Student: The target is a SiaC family regulatory phosphoprotein domain-containing protein from unclassified Bacteroides.

Target sequence: MEILQIPEKNHTPRILLDPGAGIFEFEGISLPEDLFAFYMPVLEWLDAYLAAIRKVENQFSFPAPKVSFKMTYYNSGSVRMLIFILQKLRMIADIQTDTVIDWYYEEEDLHILENGKDLAELTGVTFQFKVLKD

Starting minibinder: DEAREEAERQRDALVRIFRRMHERGQMSDEEYREFQRAAREGTAVAYLFDDGNIAFFQPDGLFVTESEREYFEEWARRQ

Backbone model:
């Protein structure tokens, strides 16, 4: 599988999905002008990854990912896309049981922490909650 | 049953997220009003795709804004 890289822009997050290194990163502000066009490649990539790890011949091809969410601001549409992303990550974690999913928040902005708690309840993921340093 | 209770927990979690976001200005009044109506009318339908992915789809729009419904309909056509 190829690496997916989406560079950070003023209103869209940086996304890195590196299956060989086992590193999945979602970072920044999510206010995309076209929600569907921005996130569909991400959802399709995760579907392909999930299909790949389900095959017995691929069981040693990919390390369990270390996933990080460093999302600082987002709209309702982006939250719904995060829900779909997290649901796919839950399925990945069910197969690759060493998967680690970090949810970062700022100490002065506990709304992000509380959103992470509710997203975990909604999607069934287990987060490690981590404070972003200044 | 257990599936219904799980759907209600998921609804309640989503209600908390969007209330918090609306209070912070991250959701328009119109979007929030549409969401509140869907949540009060109280039916969520989980749609399970053949590959194990899950989408929240309500045939009448409950829990799903117009934008989200359009996304699911487009995605479903591609599957």
């Amino acid at each position: 599988m190829e690496i997916l890289q989406i560079p950070e822009k003023n209103h869209t997050p940086r996304i890195l999905l590196d299956p060989g290194a086992g590193i999945f990163e979602f970072e920044g502000i999510s206010l995309p002008e076209d929600l569907f066009a921005f996130y569909m490649p991400v959802l399709e990539w995760l579907d392909a990854y999930l299909a790949a790890i389900r095959k017995v011949e691929n069981q040693f091809s990919f390390p369990a990912p270390k996933v990080s969410f460093k999302m600082t601001y987002y709209n309702s549409g982006s939250v719904r896309m995060l829900i779909f992303i997290l649901q796919k990550l839950r399925m990945i974690a069910d197969i690759q049981t060493d998967t680690v999913i970090d949810w970062y928040y700022e100490e002065e902005d506990l709304h992000i922490l509380e959103n992470g708690k509710d997203l975990a309840e909604l999607t069934g993921v287990t987060f490690q909650f981590k404070v972003l340093k200044d | 049953d257990e599936a219904r209770e799980e759907a209600e927990r998921q609804r309640d979690a989503l209600v908390r997220i969007f209330r918090r976001m609306h209070e912070r200005g991250q959701m328009s009044d119109e979007e929030y009003r549409e969401f509140q109506r869907a949540a009060r009318e109280g039916t969520a339908v989980a749609y399970l795709f053949d590959d194990g992915n899950i989408a929240f789809f309500q045939p009448d729009g409950l829990f799903v804004t117009e934008s989200e419904r359009e996304y699911f309909e487009e995605w479903a056509r591609r599957q």

Every structure and binding effect we discuss is a computational prediction, not a measurement.

Judge the L48P/Y71Q design: does binding to the target drop?

Tutor: No, predicted binding climbs, and this becomes the running best. Binder Y71 lies against target F36 and L43, whereas Q71 only grazes F36; position 48 has no steady contact either way. The binder shifts, its F72 leaving target F84 while its W75 settles on target F36 and M40 and its R78 pairs with target D34. These new contacts may outweigh the losses, but neither substitution can be credited alone.

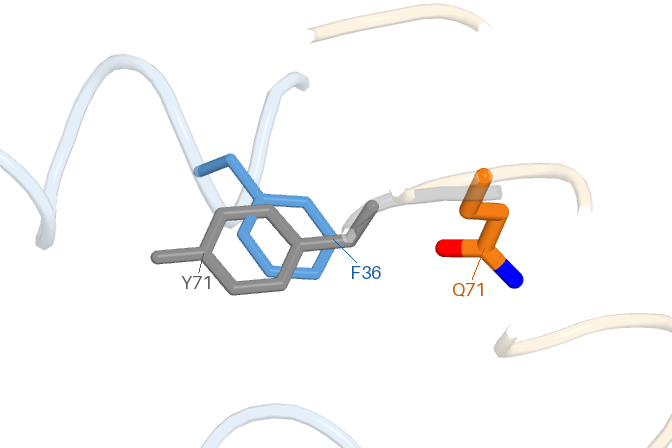
Y71Q beside target F36, with the old binder laid onto the new pose; close-ups show old side chains in gray, new ones in orange and target residues in blue. Each close-up shows one of several predicted models, with close polar atoms joined by dashes; some don't hold up in repeat predictions, and the text doesn't count them.

Student: Would ordering Q10L/E31D/F63V give me a better binder than I have now?

Tutor: No, a worse binder is predicted. L10 still touches target L122 but cannot hydrogen bond to its backbone as glutamine does, and the shorter D31 loses the bond to target S76. V63 keeps its backbone bond to target R80. The missing polar contacts probably matter, as may binder A13 leaving target D118 and L122.

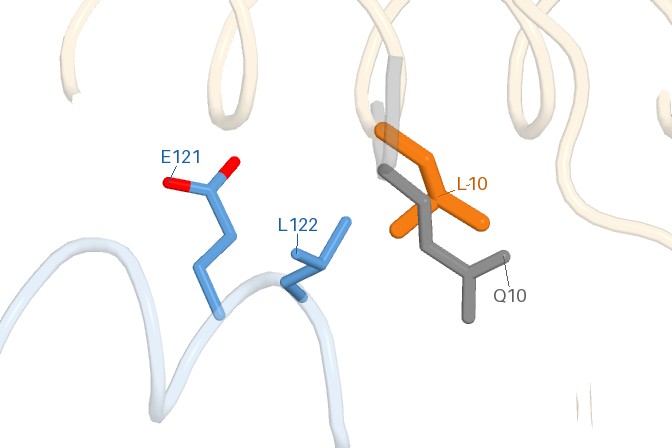
Q10L with target E121 and L122.

Student: Explain how F56P/E68Q/Q71E changes binding.

Tutor: It leaves predicted binding about as is, so the running best stays. Q68 gives up a salt bridge to target R80, and P56 loses a faint touch on target F84. In possible compensation, E71 rests against target L35 and F36, and binder L62 reaches target F84.

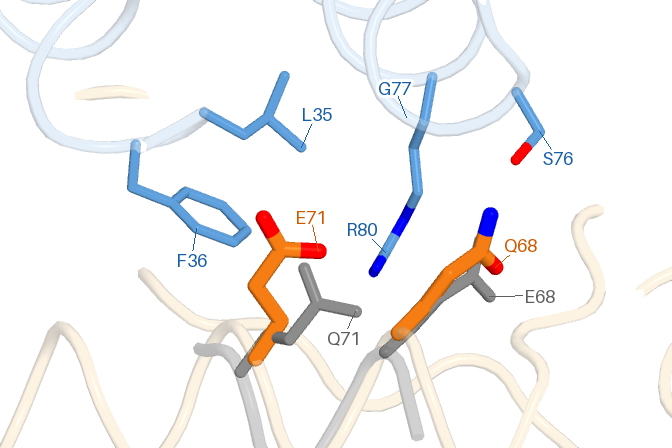
E68Q/Q71E with target L35, F36, S76 and R80.

Student: Does Q10R/F56A/E68L hold on to the target more tightly?

Tutor: Seemingly not; its modelled grip stays similar, and it is not kept. R10 loses the hydrogen bond to target L122, and as A56 leaves target F84, binder L62 arrives there. L68 trades the salt bridge for packing against target F36 and R80, suggesting that position 68 can do without a charge.

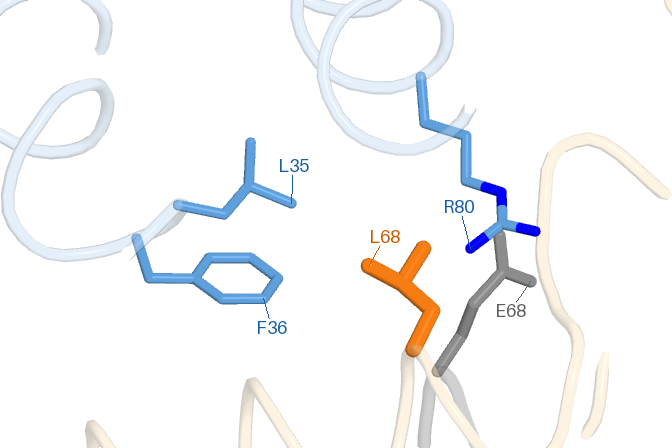
E68L with target L35, F36 and R80.

Student: What is your best estimate: does R24V/I54K/E68A strengthen, weaken or preserve binding?

Tutor: Weakens, by this prediction. V24 still meets target H111 but loses the hydrogen bond to it and the salt bridge to target D109. A68 lets go of target R80, and K54 finds no steady partner. The binder shifts, plausibly because small side chains offer little in place of the lost charges.

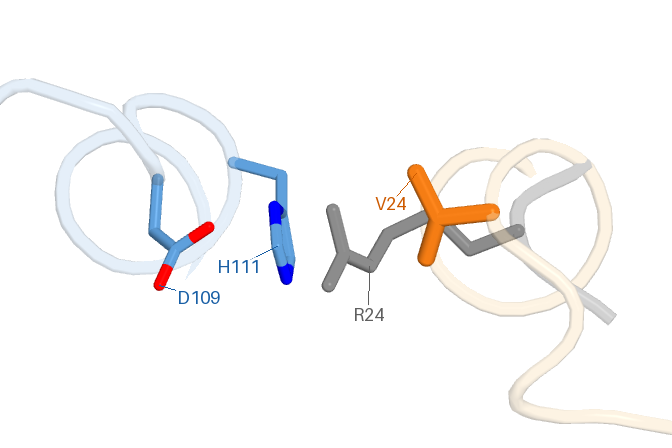
R24V with target D109 and H111.

Student: Judge A13M/R16E/D50E: does binding drop?

Tutor: Yes, predicted binding drops sharply. Binder R16 pairs with target D118 and E121, acids that would likely repel E16. The bulkier M13 keeps target L122 but loses D118, while E50 only brushes target D47. The first helix moves, and binder Q10 and L14 come off target L122.

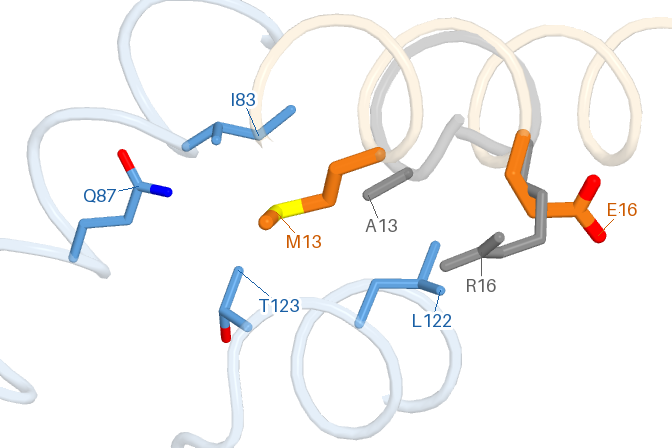
A13M/R16E with target I83, Q87 and L122, the old binder laid onto the new pose.

Student: Would ordering D1S/Y47P/E68L give me a better binder?

Tutor: Yes, a better binder is predicted, and it becomes the running best. L68 replaces the salt bridge with packing against target F36 and R80, and binder F57 also reaches F36. Neither S1 nor P47 makes steady contact. Covering that aromatic ring may help, but E68L also appears in the earlier neutral design, so its companions seem to matter.

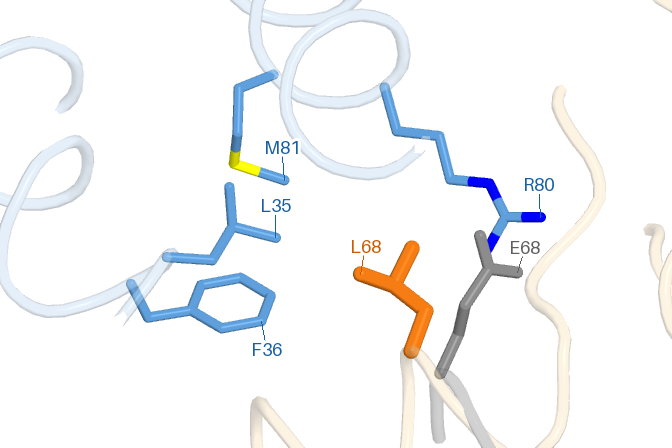
E68L with target L35, F36, R80 and M81.

Student: Briefly, how does R16H/P59W/R78I change binding?

Tutor: It erodes predicted binding severely, leaving no reliable placement from which to read new contacts. In the running best, R16 pairs with target D118 and E121, R78 pairs with target D34, and P59 sits against target F84. Lost charge pairing or crowding by tryptophan could be responsible.

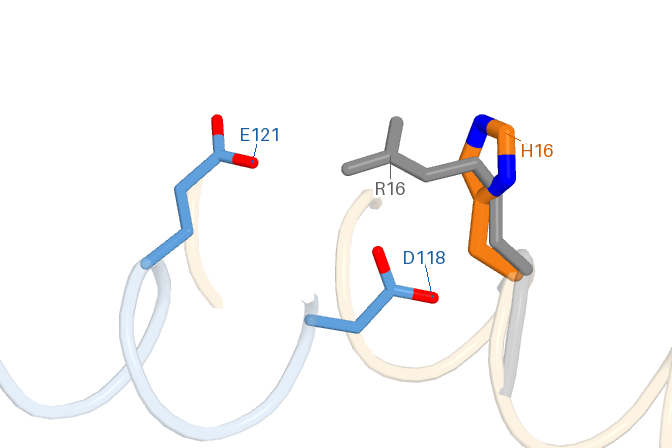
R16H with target D118 and E121.

Student: Does R20Q/E31V/W75F hold on more tightly?

Tutor: Seemingly not; its computed grip loosens greatly, and its position is uncertain. Glutamine cannot reproduce R20's salt bridge to target D118, nor valine E31's hydrogen bond to target S76. Phenylalanine offers less surface than W75 spreads over target F36, A37 and M40. Any of these might contribute.

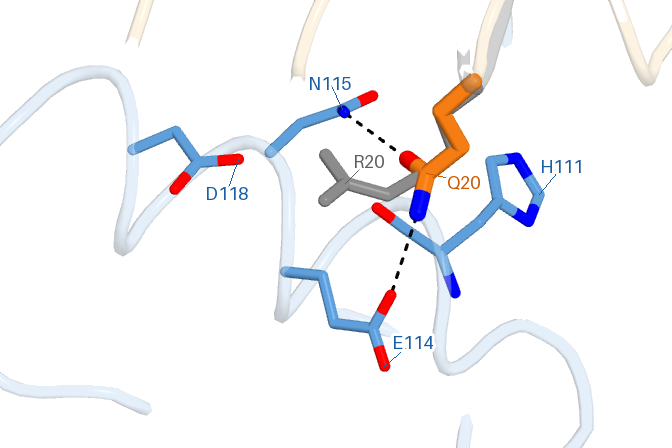
R20Q with target H111, E114, N115 and D118.

Student: Would you estimate that D50F/L62Y strengthens, weakens or preserves binding?

Tutor: Roughly preserves it, by this prediction, so the running best stands. Where D50 has no steady contact, F50 skims target K88 and M91. Y62 gives up leucine's packing against target I83 and L122 and just grazes Q87. Neither new ring finds a snug seat here.

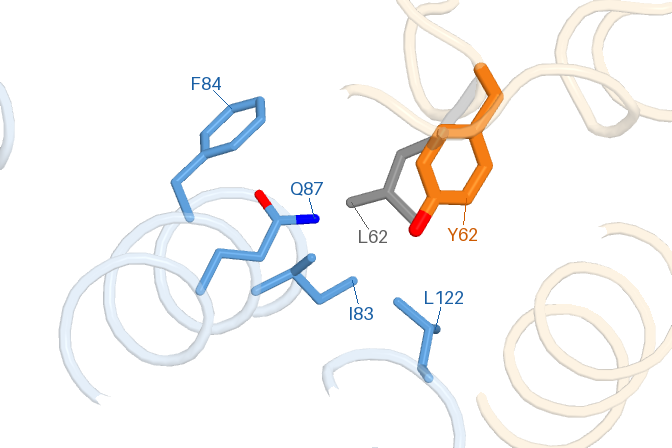
L62Y with target I83, F84, Q87 and L122.

Student: Judge R9Y/Q10R/I17Y: does binding drop?

Tutor: Yes, it drops steeply in the prediction, with no dependable bound arrangement. Binder R9 and Q10 touch the target only lightly in the running best, but I17 sits against target D118 and L119. A large, polar-tipped tyrosine may not fit there, though this design does not isolate it.

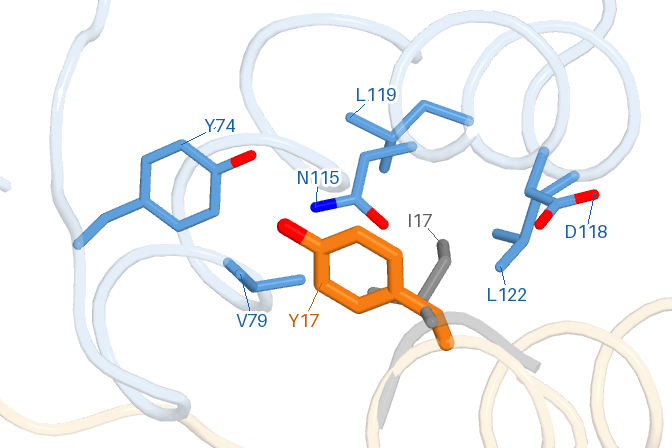
I17Y with target V79, N115, D118 and L119, the variant laid onto the earlier design's pose.

Student: Would Q26L/F57L be a better binder to order?

Tutor: No, it is expected to bind less well. L26 stays against target Y73, but its side chain cannot hydrogen bond to the backbone of target Y74. L57 loses phenylalanine's contacts with target F36 and F84. Being hydrophobic seems insufficient for at least one of these loop positions.

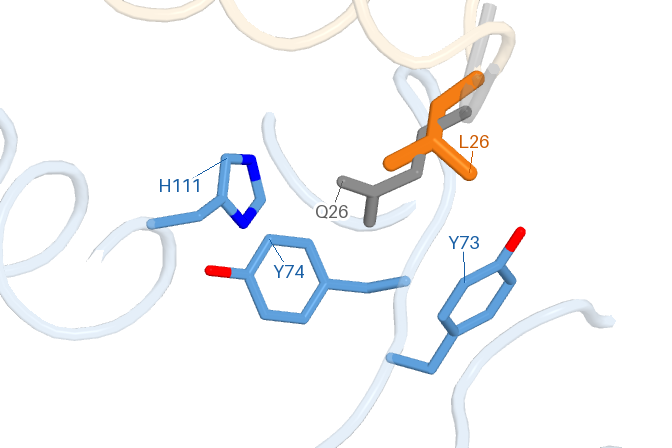
Q26L with target Y73, Y74 and H111.

Student: What does A13D/D60E/F72M do to binding?

Tutor: It erodes predicted binding badly, and no trustworthy complex emerges. Binder A13 nestles against target D118 and L122, so aspartate would plausibly put acid against acid. M72 also removes a ring that rests on target F36, while D60 has no steady contact to lose.

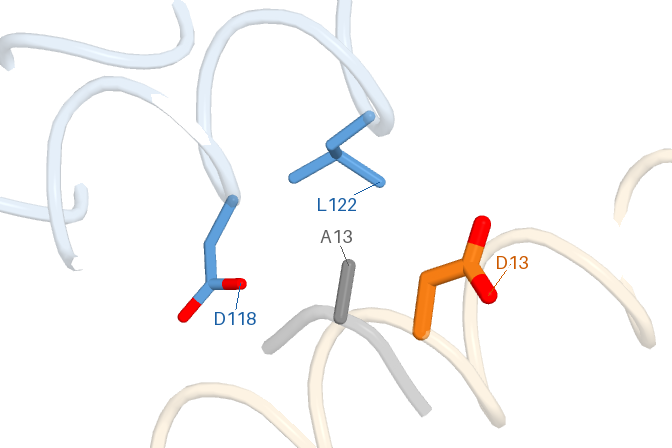
A13D with target D118 and L122.

Student: Does E31S/T65Y grip the target more tightly?

Tutor: Seemingly not; its modelled grip loosens. S31 loses the hydrogen bond to target S76, perhaps for lack of reach, as with aspartate earlier. Y65 loses threonine's light touch on target R80. The binder shifts, separating its W75 from target M40 and its R78 from target D34.

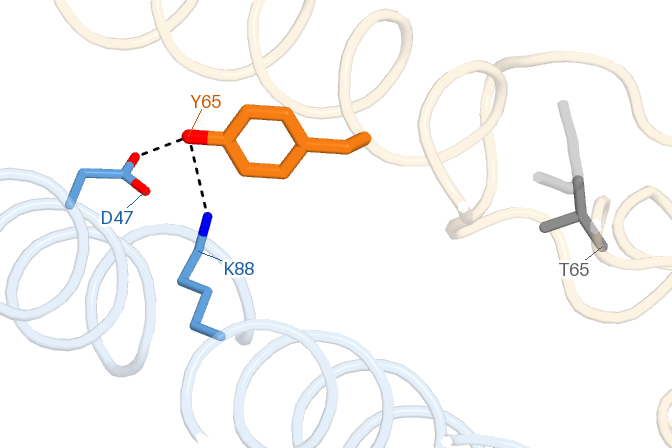
T65Y with target D47 and K88, the old binder laid onto the new pose.

Student: By your best estimate, does I17L/D50F/V64F strengthen, weaken or preserve binding?

Tutor: Strengthens, by this prediction, making it the running best. Unlike D50, F50 lies against target M40, L43, F84 and K88, and its backbone hydrogen bonds to K88. L17 keeps target L119 and swaps D118 for N115, while position 64 still has no steady contact. Binder R9 takes over from R16 in pairing with target E121. A ring suits that largely hydrophobic patch, but D50F brings no gain alongside L62Y, so its seating probably depends on the surrounding loop.

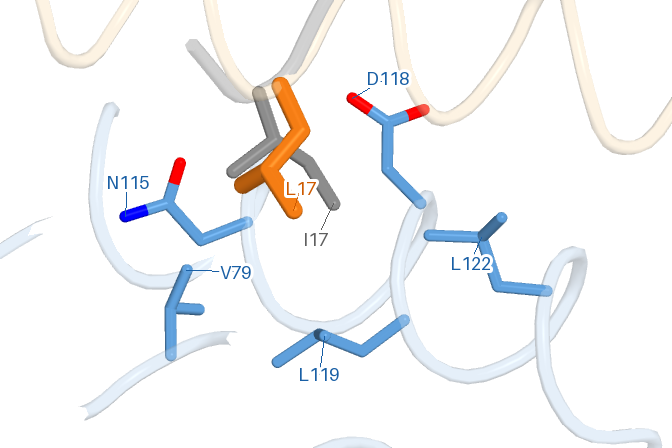
I17L with target V79, N115, D118 and L119.

Student: Judge F18L/M21W/R24F: does binding drop?

Tutor: Yes, predicted binding drops a long way, and the binder cannot be placed with confidence. In the running best, F18 leans on target R80, M21 fits against target Y74, N75 and V79, and R24 hydrogen bonds to target H111. Tryptophan may overfill the flexible methionine's space, and F24 cannot supply arginine's bond.

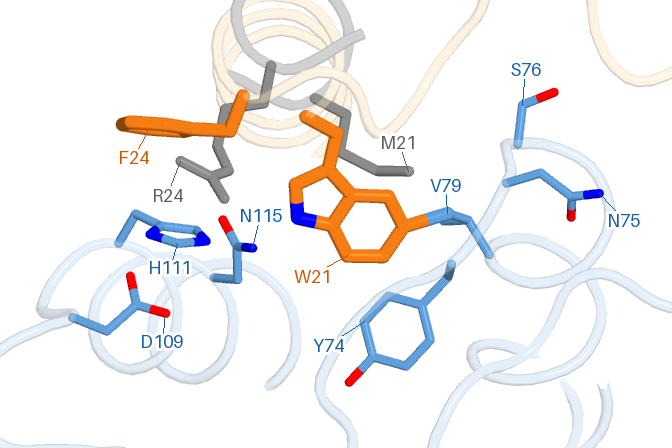
M21W/R24F with target Y74, N75, V79, D109 and H111.

Student: Would ordering R16Q/F50R/F72L improve on what I have?

Tutor: No, a far worse binder is predicted, with no reliable pose. Q16 lacks the charge to pair with target D118, R50 puts a charge where a ring covers hydrophobic surface, and L72 removes an aromatic partner of target F36. Each is a plausible cause.

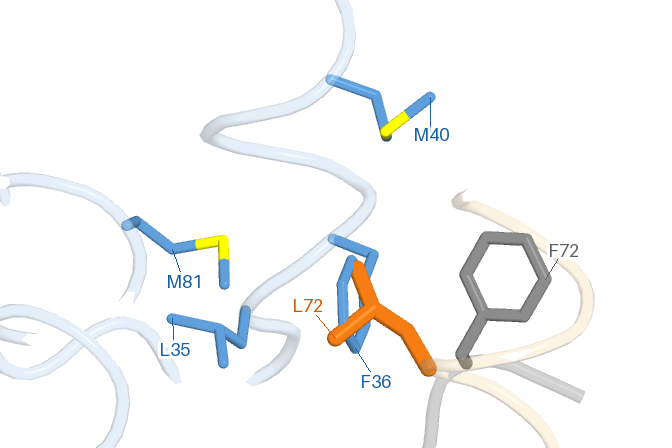
F72L with target L35, F36, M40 and M81, the variant laid onto the earlier design's pose.

Student: Explain briefly how P47G/F49D/F63P changes binding.

Tutor: It erodes predicted binding. In the running best, P47 meets target L122, F49 meets target Q87 and M91, and F63 meets target R80, I83 and F84. None of the replacements holds a steady contact, and as the binder shifts, its F50 leaves target M40 and L43. These loop residues seem to support one another.

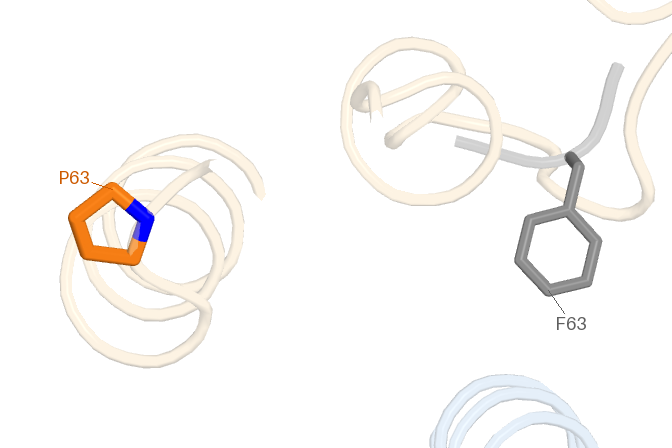
F63P with the old binder laid onto the new pose and no target residue near enough to draw.

Student: Does F57A/F63E/F72Y hold on more tightly?

Tutor: Seemingly not; its computed grip loosens. Y72 stays on target F36, but A57 and E63 lose the rings' contacts around target F84. The binder shifts, its F49 leaving target Q87 and M91. Binder F64 reaches F84 instead, apparently without making up the loss.

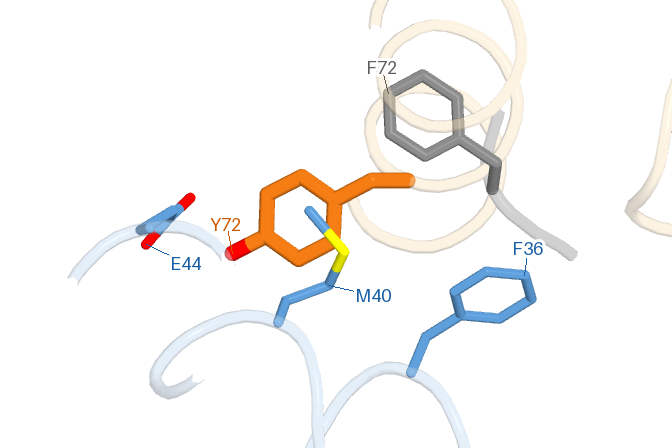
F72Y with target F36, M40 and E44, the old binder laid onto the new pose.

Student: Which design is best overall?

Tutor: The one combining L48P/Y71Q, D1S/Y47P/E68L and I17L/D50F/V64F. It is predicted to bind far better than the start, with a confidently modelled interface.

Final sequence: SEAREEAERQRDALVRLFRRMHERGQMSDEEYREFQRAAREGTAVAPPFFDGNIAFFQPDGLFFTESLREQFEEWARRQ

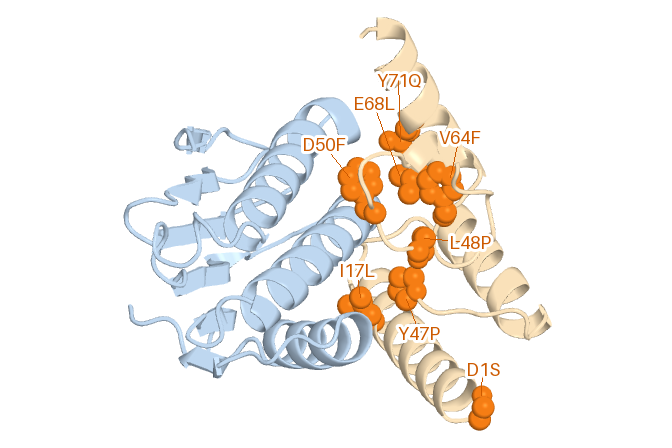
The whole final complex, with the target pale blue, the binder pale orange and side chains that differ from the start as orange spheres.

Student: What does this target want from a binder?

Tutor: Because the substitutions come in groups, individual preferences are inferences. Along the binder's first helix, the predictions favor arginines at 9, 16 and 20 facing target D118 and E121, and another at 24 by target H111. Between them, they favor a small alanine at 13, an aliphatic residue at 17 and methionine at 21. Binder Q26 and E31 add hydrogen bonds to target Y74 and S76.

In the binder's long loop, the predictions favor prolines at 47 and 48 and phenylalanines at 49, 50, 57 and 63, covering the surface around target F84 and M91. On the last helix, they favor L68, F72 and W75 against target F36, with R78 pairing with target D34.

They disfavor acids at binder positions 13 and 16, large rings at 17 and 21, shorter side chains at 31, and stripping the loop of the rings that touch the target.